# Mutating a minibinder against a TIGR00156 family protein

A phenylalanine on a β-strand, with isoleucine, lysine and arginine side chains nearby, marked the binding site on this TIGR00156 family protein from Pseudomonadota. A 68-residue minibinder lay across the site with two helices. All complexes described here were models, and every binding outcome was predicted from them rather than measured.

Target sequence: MLAMKSALLILAASLALTDVGVSQAQYTGPSAQPTLESIADVLKKAKDDQKVILHGYLIKQVSAEKYLFSDGQQEIQVEIDQEDFRGLQIDEKTHLKMIGEVEKDFLQSPEIEVDFLQVLPQ

Starting binder: LEELERELRQLKDDQAFWRRFVNRAVQAPDRGSPGGRRWIALLAQDLREVTAEAERVDAELAEARKRA

Here is the predicted structure of the unmutated complex.
Amino acid sequence: MLAMKSALLILAASLALTDVGVSQAQYTGPSAQPTLESIADVLKKAKDDQKVILHGYLIKQVSAEKYLFSDGQQEIQVEIDQEDFRGLQIDEKTHLKMIGEVEKDFLQSPEIEVDFLQVLPQ
Amino acid sequence: LEELERELRQLKDDQAFWRRFVNRAVQAPDRGSPGGRRWIALLAQDLREVTAEAERVDAELAEARKRA
């Protein structure tokens, strides 16, 4: 009965961990700048400079640094500097995770300025 | 073999970006707000995922080198 826990998976648990103790005051009301996680939310309620994390596809290039990004339900224009492609081969069938910030003037539709793209496994 | 080495370098590059984003988020002025905490949690999860994938590819590369 002893030691059998020695088995193993001992290492599988190696990433247990790490929380930087989060003891803080609890305000549970509305936050002024929530992170947006869907194109629908960006189109409906985004404010300038809000952070965005999305999954989807660049289905079309519309100009030198502007693309149409789709999650299969909705589409939004995004701006991506050439350096941010990092030499990756990306086409309209490449599944991507993207983070960036909303760009919105008070009289215009929101767009996303992309900070980082990651190619997801198919 | 070269394909696995290239994949590992890409994953390490991704990992470095995710680490920088996490570091910025935990130092941001709004880190304690509900939005800031959510942002940190999302970034930390992505860092964990890319780290795990890099470890898997690294192990696969080690196996491939034994056969070469």

Each variant was built on the current lead, the best design up to that point, and compared with it. Mutations always refer to the binder.

## Glu7→Arg

Glu7, on helix 1, had no lasting contact with the target. The change seemed to do nothing for predicted binding, and it was not kept. The pose shifted, but arginine found no stable partner either.

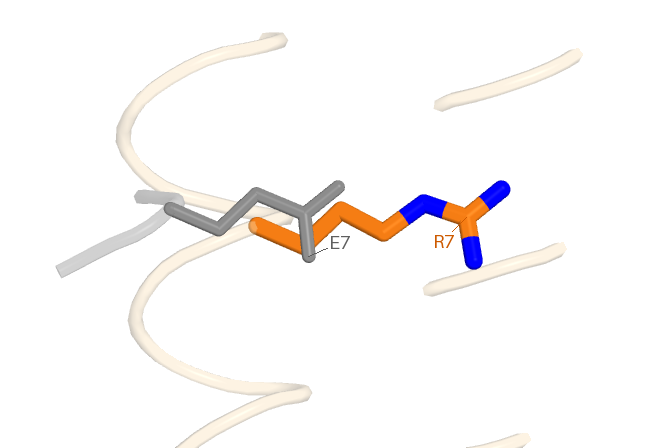
Glu7→Arg, with the old side chain gray and the new one orange; target residues, blue in other close-ups, were too distant to draw. Each close-up shows one of several predicted models, with close polar atoms joined by dashes; the text follows the consensus of the predictions, so the two can differ.

## Glu7→Arg + Asp13→Glu + Trp39→Leu

Glu7 was unengaged, Asp13 formed a salt bridge with target Arg86, and Trp39, on helix 2, rested against target Thr35, Lys51 and Ile99. For this variant, predicted binding was higher, and it became the current lead.

Glu13 kept the bridge, and Leu39 kept Thr35 and Lys51. In a shifted pose, binder Leu42 gained target Ile53, while binder Trp18 lost Ile99. The smaller leucine may have let helix 2 settle differently, though its effect was not isolated.

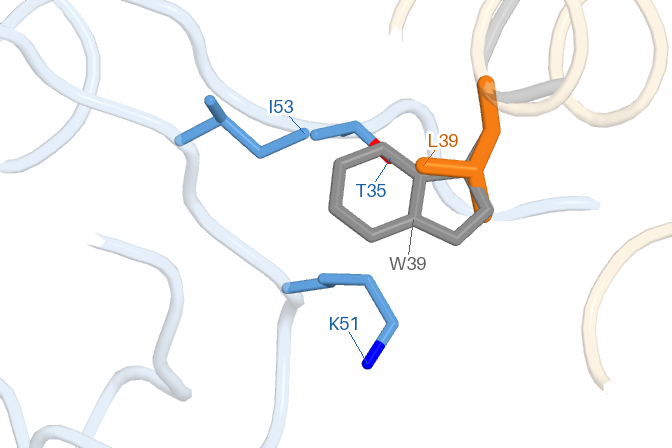
Trp39→Leu with target Thr35, Lys51 and Ile53, the old binder laid onto the new pose.

## Val26→Lys + Arg38→Asn + Ala62→Arg

Arg38, on helix 2, paired with target Glu37, while Val26 and Ala62 had no consistent partners. The combination was predicted to be strongly unfavorable for binding. No reliable complex emerged, so contacts could not explain the loss.

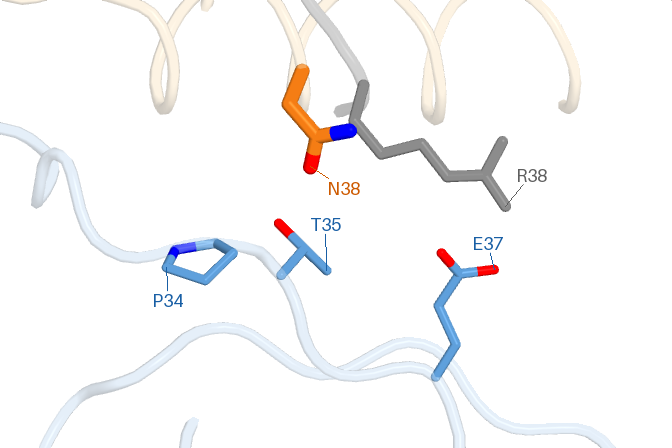
Arg38→Asn with target Pro34, Thr35 and Glu37.

## Asp46→Ser

Asp46, on helix 2, lay against target Lys97 in a salt bridge. The change seemed to help predicted binding greatly and was carried forward.

Ser46 hydrogen-bonded to Lys97, and binder Glu53 gained contact with target Pro121. Binder Glu49 already paired with that lysine, so a small, neutral hydroxyl group may have fitted better than another carboxylate, which is costly to strip of water.

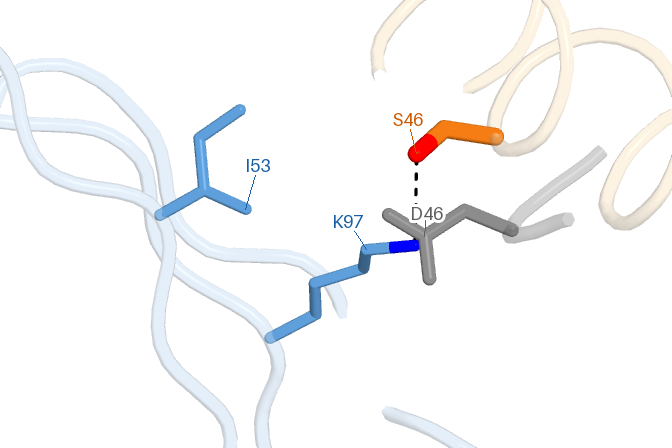
Asp46→Ser with target Ile53 and Lys97.

## Trp18→Tyr + Phe21→Glu + Ala62→Trp

In the current lead, Trp18 and Phe21 on helix 1 covered target Ile99 and Phe116. Trp18 also touched target Lys97 and hydrogen-bonded to Gln118, while binder Ala62 was unengaged. Predicted binding was far lower, with no dependable pose. Shrinking one ring and replacing the other with a charge probably spoiled the hydrophobic packing.

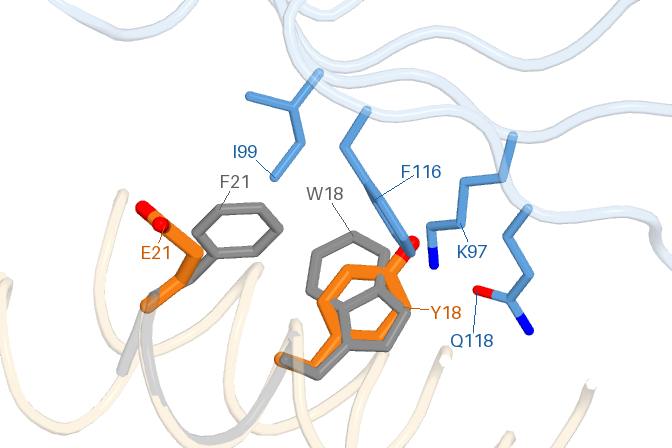
Trp18→Tyr + Phe21→Glu laid onto the earlier pose, with target Lys97, Ile99, Phe116 and Gln118.

## Phe17→Asp + Arg38→Phe + Leu43→Phe

Phe17, on helix 1, leaned on target Arg86 and Phe116. Arg38 paired with target Glu37, and Leu43 grazed target Ile53 and Ile99. These mutations were computed to be highly unfavorable for binding, and the binder's placement became uncertain. A charge beside Phe116 or crowding beneath helix 2 could have been responsible.

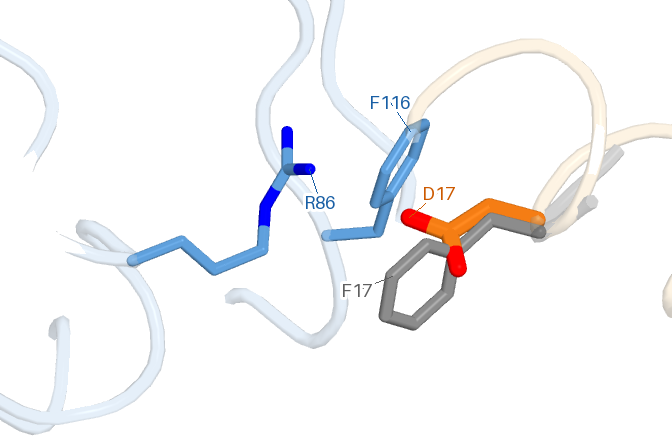
Phe17→Asp laid onto the earlier pose, with target Arg86 and Phe116.

## Leu39→Tyr + Leu42→Asn + Val50→Asp

On helix 2, Leu39 touched target Thr35 and Lys51, Leu42 touched target Thr35, Glu37 and Ile53, and Val50 brushed target Gln118. The changes seemed to hurt predicted binding badly. No convincing complex formed, perhaps because this nonpolar face had become too polar.

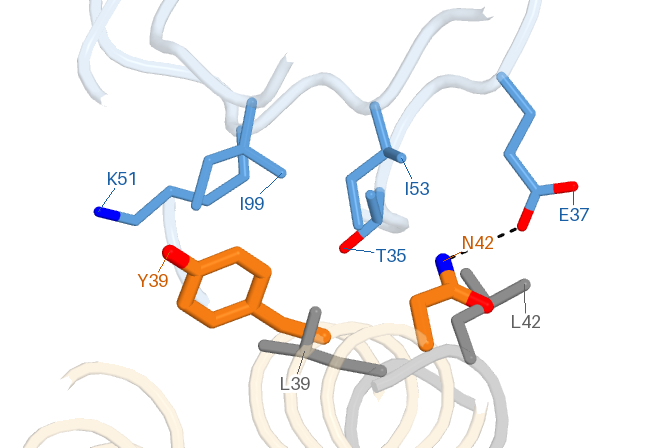
Leu39→Tyr + Leu42→Asn with target Thr35, Glu37, Lys51, Ile53 and Ile99.

## Glu13→Trp + Asp30→Leu + Ser46→Tyr

Glu13 paired with target Arg86, the loop residue Asp30 skimmed target Ala32, and Ser46 hydrogen-bonded to target Lys97. For this set, modelled binding was much lower. The binder adopted another pose, with Tyr46 against target Leu2 and Leu9, and neither Trp13 nor Leu30 engaged. Tyrosine may have been too bulky for the original site.

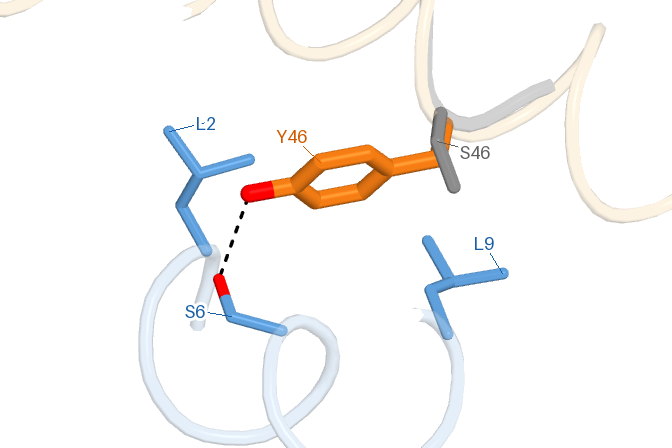
Ser46→Tyr with target Leu2, Ser6 and Leu9, the old binder laid onto the new pose.

## Ser46→Phe

Here Ser46, the hydrogen-bond partner of target Lys97, changed alone. Phenylalanine was predicted to be very unfavorable for binding and gave no trustworthy pose. Its ring could not replace the hydrogen bond and probably lacked room.

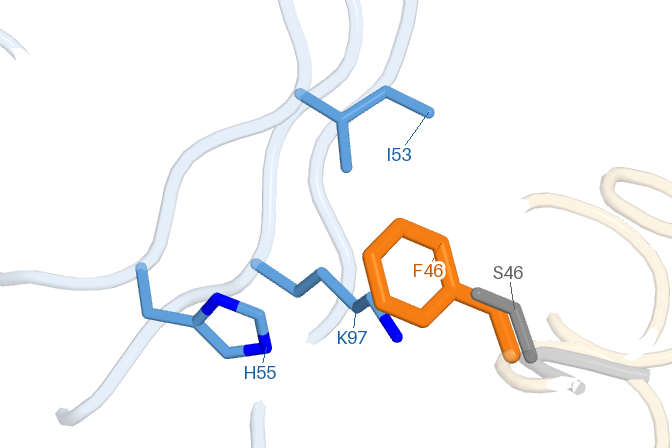
Ser46→Phe laid onto the earlier pose, with target Ile53, His55 and Lys97.

## Arg7→Glu + Asp14→Val + Arg38→Ala

Arg7 just reached target Pro121, and Arg38 paired with target Glu37. Asp14, on helix 1, bridged to target Arg86 and touched Phe116 and Gln118. The changes seemed to hurt predicted binding. In a different pose, Val14 met target Ala12, while Glu7 and Ala38 had no stable partners. Losing the salt bridges may have released the original orientation.

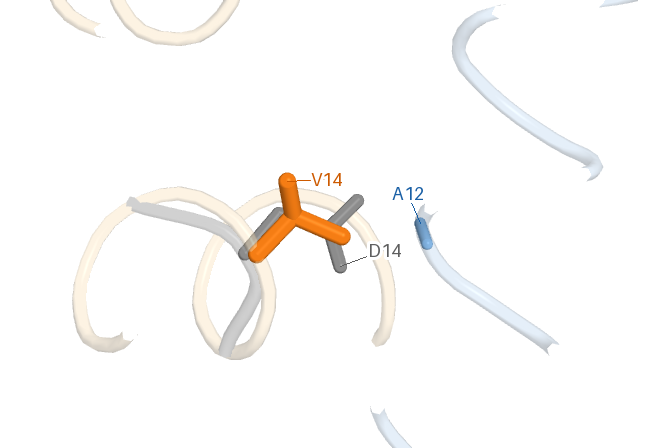
Asp14→Val with target Ala12, the old binder laid onto the new pose.

## Phe17→Val + Arg38→Asn + Ser46→Asn

Phe17 contacted target Arg86 and Phe116, Arg38 target Glu37, and Ser46 target Lys97. For this variant, predicted binding was about steady, so the current lead stayed.

Val17 kept Phe116, Asn38 hydrogen-bonded to the backbone of target Thr35, and Asn46 touched and hydrogen-bonded to Lys97. Binder Glu13, Leu39 and Leu42 lost target Arg86, Thr35 and Ile53, respectively. Gains and losses may have cancelled.

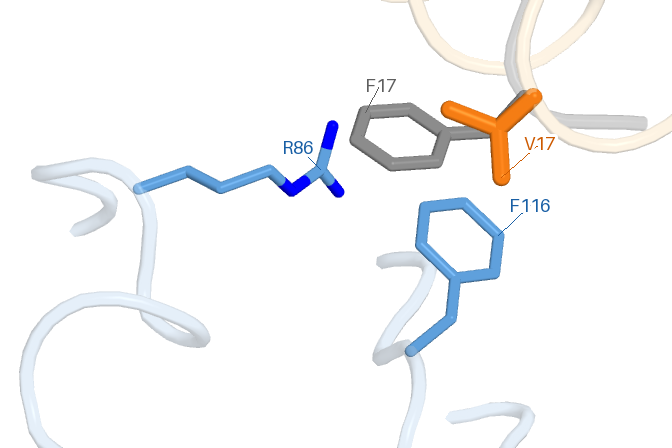
Phe17→Val with target Arg86 and Phe116.

## Trp18→Tyr + Arg38→Glu + Ser46→Gln

Trp18 spanned target Lys97, Ile99, Phe116 and Gln118, while Arg38 and Ser46 held target Glu37 and Lys97. The trio was predicted to be sharply unfavorable for binding, leaving the pose unresolved. A smaller ring, repulsion from Glu37 and a longer side chain at position 46 were all plausible causes.

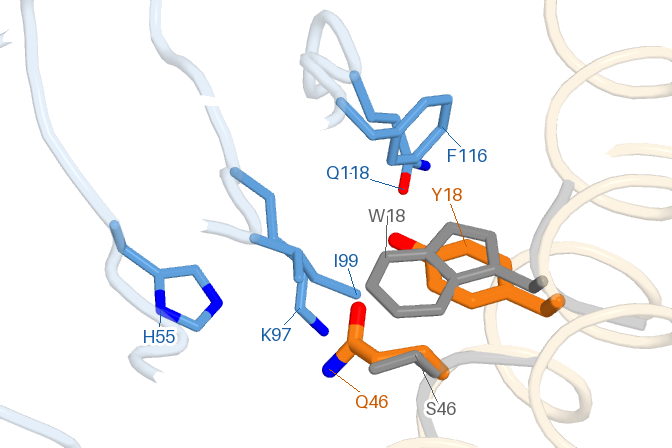
Trp18→Tyr + Ser46→Gln laid onto the earlier pose, with target His55, Lys97, Ile99, Phe116 and Gln118.

## Trp18→Asp

This time Trp18, lying across target Lys97, Ile99 and Phe116, changed alone. The change seemed to hurt predicted binding severely, and no reliable pose remained. Aspartate presumably could replace neither the indole's broad nonpolar surface nor its hydrogen bond to target Gln118.

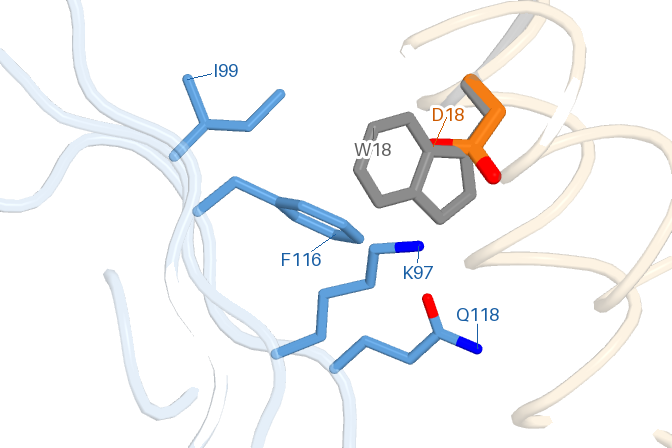
Trp18→Asp laid onto the earlier pose, with target Lys97, Ile99, Phe116 and Gln118.

## Phe17→Ala + Val26→Lys + Arg38→Asn

Phe17 rested on target Arg86 and Phe116, Val26 was unengaged, and Arg38 paired with target Glu37. For this combination, predicted binding was higher, making it the current lead.

Ala17 still touched Phe116, Lys26 stayed free, and Asn38 hydrogen-bonded to the target's Thr35 backbone. Binder Glu13 lost Arg86, and binder Leu42 lost target Ile53. The same mutations at 26 and 38 had fared badly alongside Ala62→Arg, so trimming position 17 may have mattered, but no variant isolated it.

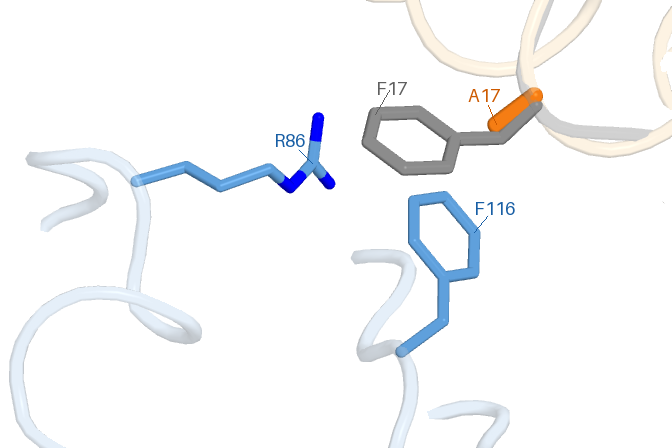
Phe17→Ala with target Arg86 and Phe116.

## Ala17→Leu + Leu43→Phe + Glu49→Asp

Ala17 touched target Phe116, Leu43 lightly met target Ile53 and Ile99, and Glu49 bridged to target Lys97. The set was computed to be strongly unfavorable for binding.

Leu17 added target Arg86 and Phe43 settled against Ile99, but the shorter Asp49 hardly reached Lys97, and binder Asp14 lost Phe116. The added packing apparently did not make up for those losses.

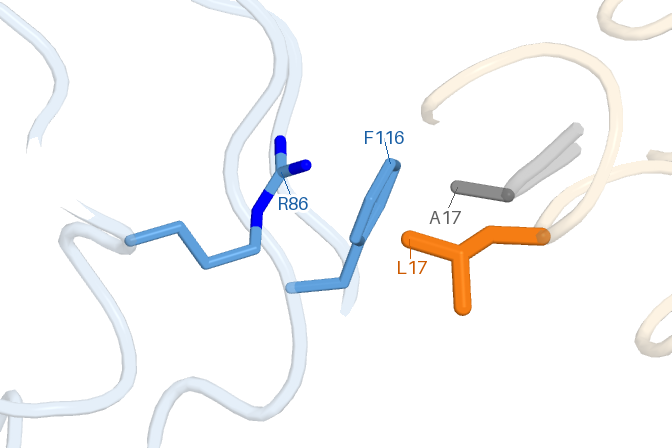
Ala17→Leu with target Arg86 and Phe116.

## Asp14→Val

Asp14 paired with target Arg86 and lay against target Phe116 and Gln118. For this mutation alone, predicted binding was far lower, with no credible pose. Valine could not form the salt bridge, suggesting that this charge pair helped anchor helix 1.

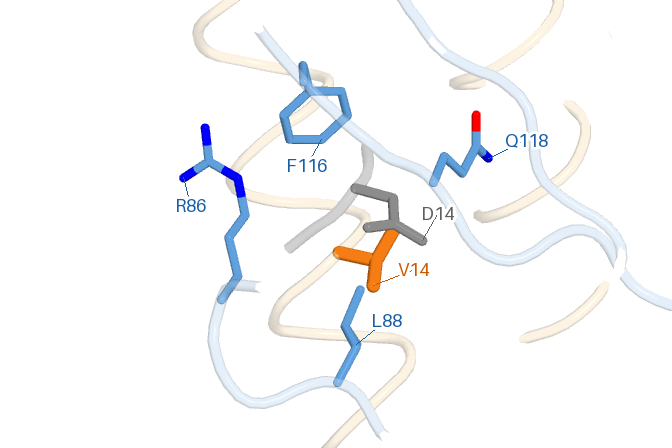
Asp14→Val with target Arg86, Leu88, Phe116 and Gln118.

## The resulting design

The best design carried Glu7→Arg + Asp13→Glu + Phe17→Ala + Val26→Lys + Arg38→Asn + Trp39→Leu + Asp46→Ser. It was predicted to bind far better than the starting binder, with a confidently modelled interface.

Final sequence: LEELERRLRQLKEDQAAWRRFVNRAKQAPDRGSPGGRNLIALLAQSLREVTAEAERVDAELAEARKRA

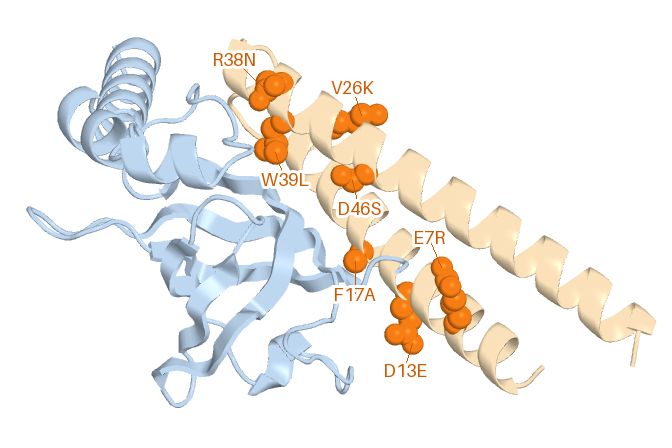
The final complex, with the target pale blue, the binder pale orange and the side chains that differ from the start as orange spheres.

## What this target wanted from a binder

On helix 1, the predictions favored tryptophan at 18 over target Ile99 and Phe116, and aspartate at 14 facing target Arg86. Single mutations supported both. Binder Phe21 shared the hydrophobic patch and alanine sufficed at 17, though these positions changed only in combinations.

On helix 2, the clearest preference was for a small polar residue at 46, with serine beside target Lys97. Less directly, the predictions favored glutamate at 49 to reach that lysine, leucines at 39 and 42 against target Thr35, and asparagine at 38 for its backbone.

They disfavored acidic residues in place of the aromatics on helix 1, large rings at 46, loss of the charge at 14, and combinations that enlarged position 43.